Design review of a minibinder against a BsuPI-related protein

The target is a BsuPI-related putative proteinase inhibitor from Bacillaceae, and the sequence shown may be just one domain of it.

Target sequence: MYKYFSINGRLVSVMIGLNLTVIGCGQETHTENTVKQVNGGQQMTEQLVGDAVITNEKNGRVKIVYTVNNQSEEDVELEFPNGLKADYVLYDEAGNKIAKYSEGVFTTMAIEHLMLNPHQEFVQEFTINNLKSGKYSITLFLNVAGKKGKVTKSFSV

Starting design, an 88-residue minibinder: MSKYEIKVLEESEDGNVKIVEIKDLKTGESARFKVDRKQNIISLLLEDKEVFRGNVSGSKNGDVVVLDDLSEKIKEFLKEIVKLFYQD

Structure prediction before any mutation:
């Protein structure tokens, strides 16, 4: 069941998460999960392994392909508190925070779930524009409790 | 003169949290937002519930990345509210 948020009658439709329909997020890659999950409830670590490939493009544009592999033999369910699936923090060479992806994002408050089967991969692409020449560090992570899949990379523009 | 009318419907004791209504004066379209200037959070309200939310501390010129399908009018309203309450 949808409730319509009405502005001047019927000019605006807003999907309400209460009808159990997830409001779509175009940034989420519907990735098969691959994580080595060690021995069910007794393993020392769940193995969601994050990685990132950073490509310099022209004019200070940087493309980042963030991946998280379920390297275990068990399904891993990711619970996102909202429509944001992954986040990053960008630092300059001196270690100053330059940007955090979530600090400019507007999205649904509906809780969303993603199942990562064994060896499936979550994938999300980020683009950062207008970076000045220099050295940077970026930390990427899933927008879940414990910031799983965390990875830090250094790169130059 | 102005295309939009913006009203503060409710305000917290410290003035940092407001419920704001923006209305397009030509079409009569309107929306309500919750503005939390202490936390730099803005929310779209439907029937007094937050259905969309964003941190705007990294916004410039009212620009916010919308990750979901929202009408162009709502995105336009969002930009104007962010500019009014969170920008110089």
């Amino acid at each position: 069941m949808y409730k319509y948020f009405s502005i001047n009658g019927r000019l605006v439709s807003v999907m309400i998460g209460l009808n159990l329909t997830v409001i779509g997020c175009g940034q989420e890659t519907h990735t098969e999960n691959t994580v080595k999950q060690v021995n069910g409830g007794q393993q020392m670590t769940e193995q969601l392994v994050g990685d990132a490939v950073i490509t310099n493009e022209k004019n200070g544009r940087v493309k980042i392909v963030y991946t998280v592999n379920n390297q275990s033999e068990e399904d891993v369910e990711l619970e996102f508190p909202n429509g944001l699936k992954a986040d990053y923090v960008l630092y300059d060479e001196a270690g100053n925070k330059i940007a955090k992806y979530s600090e400019g994002v507007f999205t649904t408050m509906a809780i969303e779930h993603l199942m990562l089967n064994p060896h499936q991969e979550f994938v999300q692409e980020f683009t950062i524009n207008n970076l000045k020449s220099g050295k940077y560090s970026i930390t990427l992570f899933l927008n879940v409790a414990g910031k799983k899949g965390k990875v830090t990379k250094s790169f130059s523009v | 003169m102005s295309k939009y009318e913006i009203k503060v419907l409710e305000e917290s004791e410290d003035g940092n949290v407001k419920i704001v209504e923006i209305k397009d004066l030509k079409t009569g379209e309107s929306a309500r937002f919750k503005v939390d200037r202490k936390q730099n959070i803005i929310s779209l309200l439907l029937e007094d519930k937050e259905v969309f939310r964003g941190n705007v501390s990294g916004s410039k010129n009212g620009d916010v990345v919308v990750l979901d399908d929202l009408s162009e009018k709502i995105k336009e309203f969002l930009k104007e509210i962010v500019k009014l309450f969170y920008q110089d």

The site centers on target residues Glu103 to Met109, a largely extended stretch with Phe106 in the middle. The binder's fifth strand and the loop after it form backbone hydrogen bonds along this stretch, while binder residues Ile42, Leu44, Phe52, Val64, Leu70 and Leu78 contact Phe106. Nothing here has been tested at the bench, so all structures and effects on binding are predictions. Each mutant is compared with its parent, the best design up to that point.

The first mutant combines I42Y and G54V. Binder Ile42 rests against target Phe106, and Gly54 grazes Val105 and Phe106. The pair is computed to be strongly unfavorable, and no reliable binding pose emerges. Both substitutions add bulk near Phe106, so crowding is plausible, though either could be responsible.

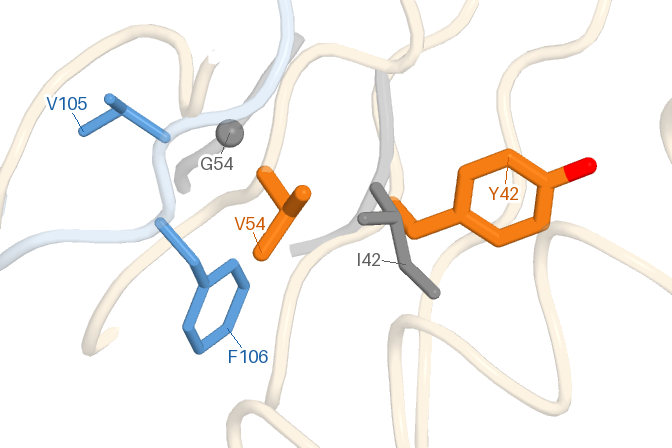
I42Y and G54V beside target Val105 and Phe106, with old side chains gray, new ones orange and target residues blue. Throughout, dashed lines are the polar contacts of just the one model drawn; only those that persist from model to model count as bonds in the text.

Next come E50R and F77Y. Binder Glu50 brushes target Met109, while Phe77, in the helix, makes no lasting target contact. This mutant is predicted to diminish binding sharply, leaving the pose uncertain. Such sparse contacts do not explain the loss.

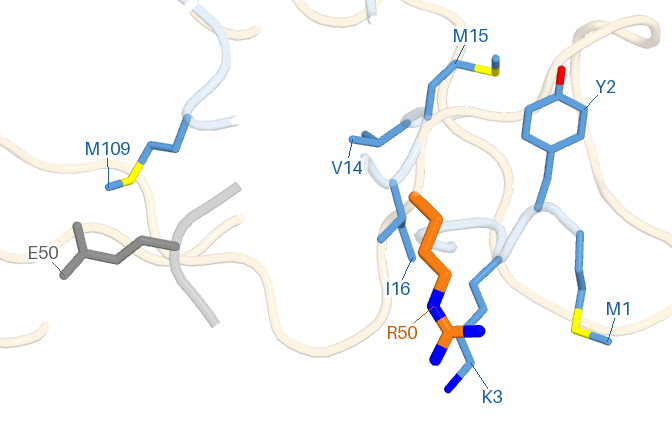
E50R with nearby target residues, including Lys3, Met15 and Met109.

G58S and D69E both lie in the binder's loop, where Gly58 makes a backbone hydrogen bond with target Glu103 and Asp69 skims Gly24. Together they are computed to be highly unfavorable, with no dependable placement on the target. The loop may need a backbone shape that glycine adopts more easily, but the effects are not separated.

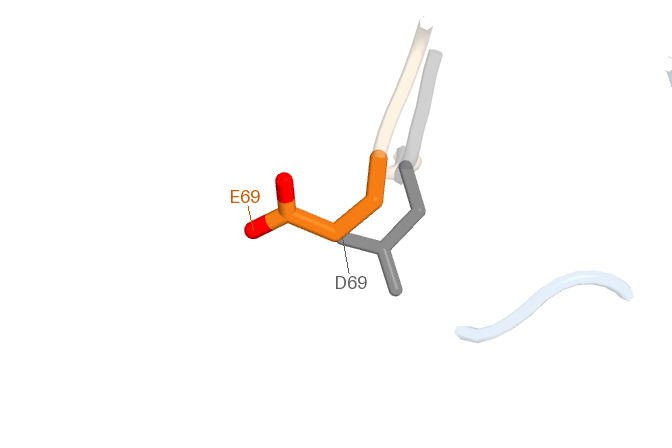
D69E, with no target residue close enough to draw.

D69E is also tried with L70F. Binder Asp69 again starts at the edge of target Gly24, and Leu70 lies against Phe106. The mutant is predicted to diminish binding greatly and cannot be positioned with confidence. A rigid ring may fit poorly in the leucine's space, although D69E could account for this result and the previous one.

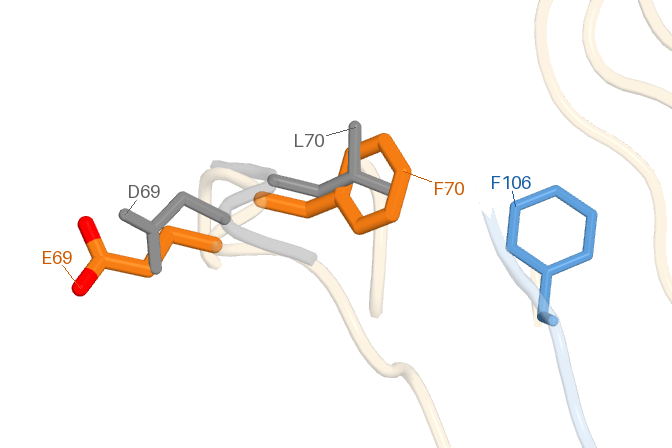
D69E and L70F with target Phe106.

L45P and V66I replace binder Leu45, which has no consistent target contact, and Val66, which lightly touches target Phe106. The combination is computed to be very unfavorable and yields no trustworthy pose. Proline lacks a backbone NH and could disrupt the fourth strand, which carries Ile42 and Leu44. The larger residue at 66 may also contribute.

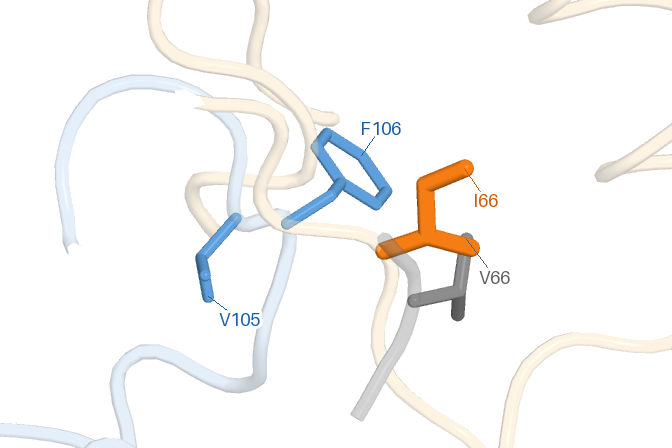
V66I near target Val105 and Phe106.

Another mutant pairs S2T with F52Y. Binder Ser2 has no regular target contact, whereas Phe52 lies across target Phe106, Thr107 and Thr108. The pair is predicted to boost binding and becomes the parent. The pose shifts, with Tyr52 keeping the same partners and Thr2 still off the interface. Tyrosine preserves the ring and adds a hydroxyl that may suit the polar threonines, but it gains no hydrogen bond to the target, and a role for S2T remains possible.

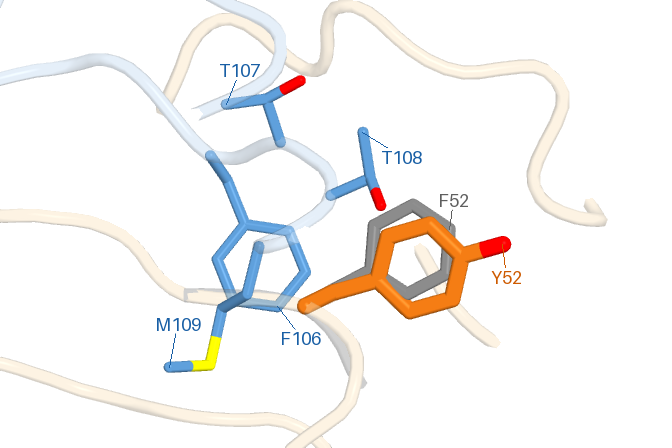
F52Y against target Phe106, Thr107, Thr108 and Met109.

Y52K and F85V alter that same binder ring, which covers target Phe106 to Thr108, and a helix residue without steady target contact. The result is computed to be strongly unfavorable, and the pose becomes unreliable. A flexible, charged lysine is probably a poor replacement for a flat packing surface, though shrinking Phe85 might also disturb the binder's fold.

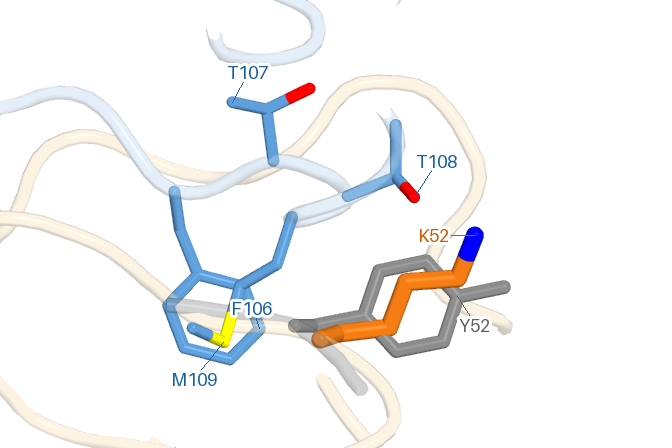
Y52K alongside target residues Phe106 to Met109.

L70K and E80M follow. Binder Leu70 contacts target Phe106, and Glu80 sits off the interface. A steep drop in binding is predicted. Neither new side chain holds a target contact in the shifted pose, and binder Asp68 loses its packing on Thr107 and its hydrogen bonds to Thr107 and Thr108. Placing a charge in the hydrophobic cluster likely unsettles the loop, although E80M is not tested alone.

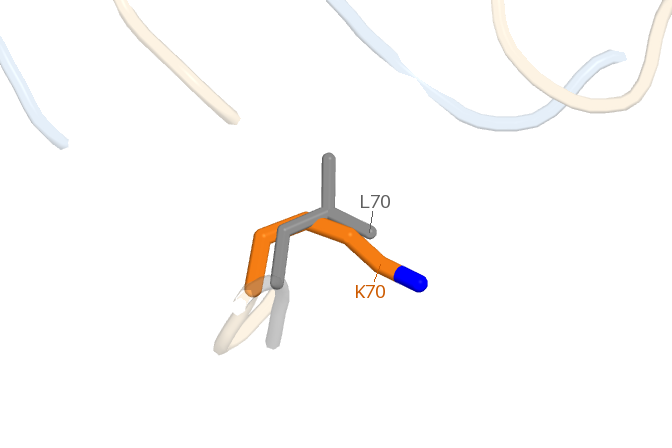
L70K, with no target residue within drawing range.

Y52L and R53E change neighbors in the fifth strand. Binder Tyr52 spans target Phe106 to Thr108, while Arg53 pairs with the Thr107 backbone and leans on Met109. These substitutions are computed to be very unfavorable, giving no credible pose. As with lysine, losing the ring at 52 may be costly, but the shorter, oppositely charged residue at 53 is an equally possible cause.

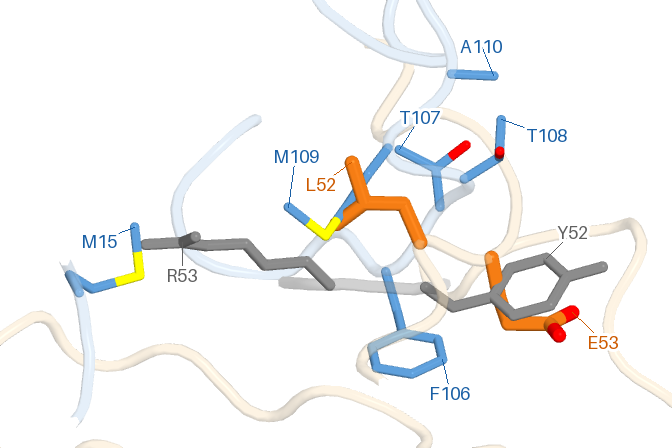
Y52L and R53E with target Met15 and Phe106 to Ala110.

V64I lengthens a binder loop residue that contacts target Val105 and Phe106. It is predicted to boost binding and is carried into the parent. Ile64 keeps those contacts and reaches Gly104, and as the pose adjusts, binder Ser57 gains packing and a backbone hydrogen bond with Glu103. The extra carbon probably fills space beside Gly104, which has no side chain of its own.

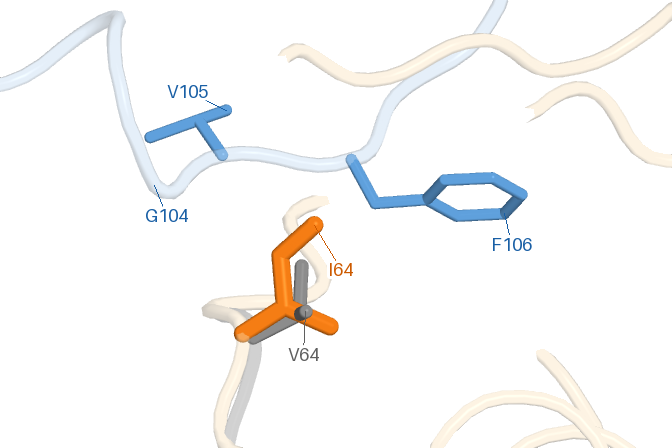
V64I next to target Gly104, Val105 and Phe106.

E50I replaces binder Glu50, which in the current parent rests on target Met109. The substitution is computed to be unfavorable. The pose moves, and Ile50 only grazes the methionine. Its branched shape may reach Met109 less well, so greater hydrophobicity does not ensure better packing.

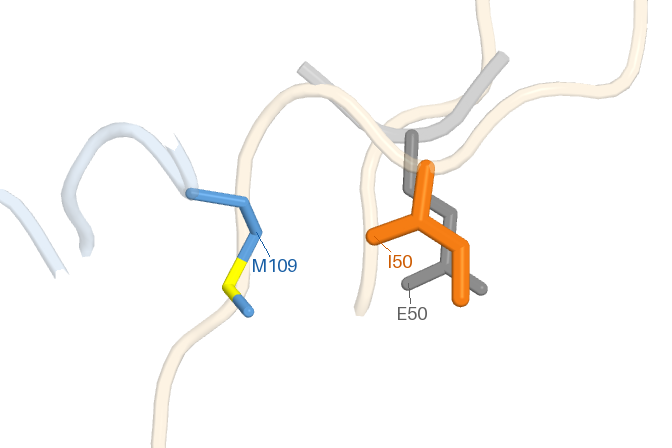
E50I near target Met109.

I64M and V65E are then combined. Binder Ile64 contacts target Gly104 to Phe106, and Val65 touches Val105 while making backbone hydrogen bonds with Gly104 and Phe106. Predicted binding is essentially unchanged, so the parent stays. In a shifted pose, Glu65 keeps the backbone bonds and both packs against and hydrogen bonds to target Tyr101. However, both positions lose Val105, binder Ser57 loses its bond to Glu103, and Asp68 no longer packs on Thr107. Gains and losses may cancel.

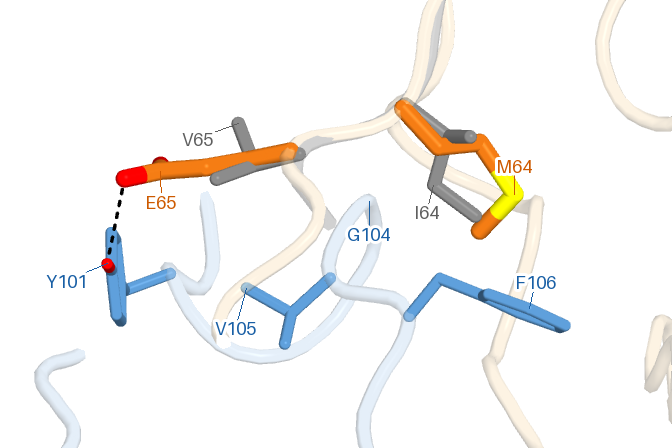
I64M and V65E with target Tyr101, Gly104, Val105 and Phe106.

D69M changes binder Asp69, which has no persistent target contact in this parent. It is predicted to diminish binding severely. The pose shifts, and Met69 finds no steady partner either, so contacts do not explain the result. Since both D69E mutants also fare poorly, the short aspartate may help shape the binder's loop.

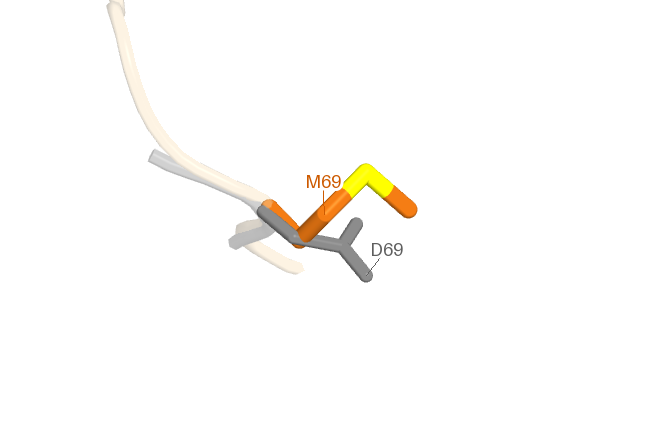
D69M, with no target residue near enough to show.

L67F is paired with L78S. Binder Leu67 nestles among target Leu84, Val105 and Thr107 and bonds to the Phe106 backbone, while Leu78 meets the Phe106 ring. The mutant is computed to be highly unfavorable, with no convincing pose. Phenylalanine may overfill one hydrophobic space, serine may leave a gap in the other, or both.

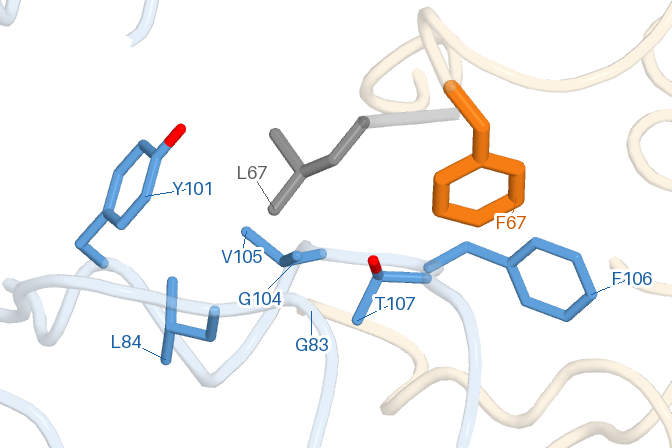
L67F among target Gly83, Leu84, Tyr101 and Gly104 to Thr107.

I64M is tried alone, replacing the binder isoleucine that covers target Gly104 to Phe106. Its effect is computed to be about neutral, and it is not kept. The pose moves, and Met64 retains Gly104 and Phe106 but loses Val105, while binder Ser57 loses its backbone bond to Glu103. Those lost contacts appear dispensable. Reaching Gly104, as isoleucine and methionine do and valine does not, may matter more.

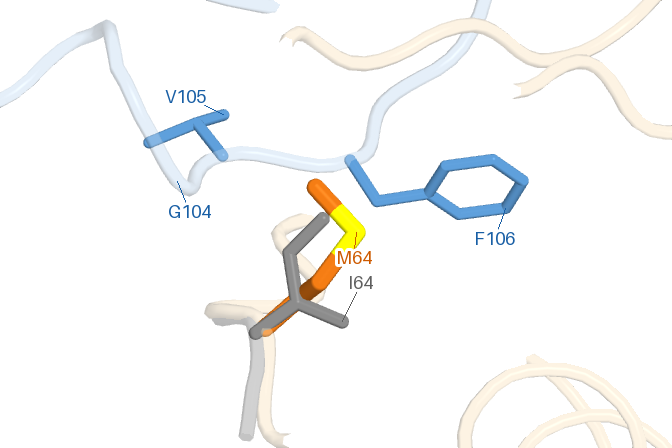
I64M beside target Gly104, Val105 and Phe106.

V51T is combined with V65E. Binder Val51 makes a backbone hydrogen bond with target Met109, and Val65 touches Val105 and pairs with the backbone of Gly104 and Phe106. This mutant is predicted to boost binding and becomes the parent. The backbone bonds survive a shift in pose, and Glu65 packs against and hydrogen bonds to target Tyr101, this time keeping Val105. A glutamate can offer its carbon chain for packing and its carboxylate to a tyrosine hydroxyl, while threonine preserves valine's strand-friendly branching. V65E gives no net gain alongside I64M, however, so the benefit cannot be assigned to either substitution alone.

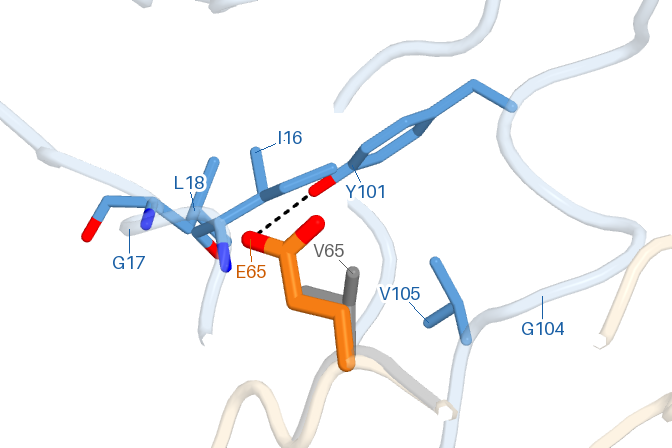
V65E with surrounding target residues, including Tyr101, Gly104 and Val105.

The best design overall carries S2T, V51T, F52Y, V64I and V65E. It is predicted to bind far better than the starting design, with a confidently modelled interface.

Final design: MTKYEIKVLEESEDGNVKIVEIKDLKTGESARFKVDRKQNIISLLLEDKETYRGNVSGSKNGDIEVLDDLSEKIKEFLKEIVKLFYQD

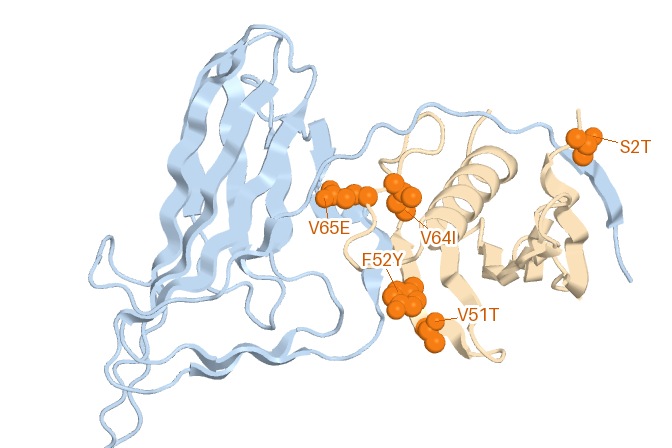
The final complex, with the target pale blue, the binder pale orange and side chains that differ from the start shown as orange spheres.

For this target, the predictions favor backbone pairing along Glu103 to Met109, supplied by binder positions 51, 53, 55, 57, 58, 65 and 67, together with a snug hydrophobic enclosure for Phe106. The best design builds that enclosure from Ile42, Leu44, Val66, Leu70 and Leu78, an aromatic ring at 52, and isoleucine at 64, where methionine does about as well. Binder Leu67 covers target Leu84 and Val105, and Asp68 hydrogen bonds to Thr107 and Thr108. Glu65, in combination with Thr51, is favored and extends the interface to target Tyr101.

The predictions argue most directly against replacing binder Asp69, despite its lack of steady target contact, and against isoleucine in place of Glu50. With less certainty, because the substitutions come in pairs, they disfavor losing the ring at 52, adding charge or bulk at 70, enlarging 42 or 67, shrinking 78, replacing Gly54 or Gly58, and putting proline in the fourth strand.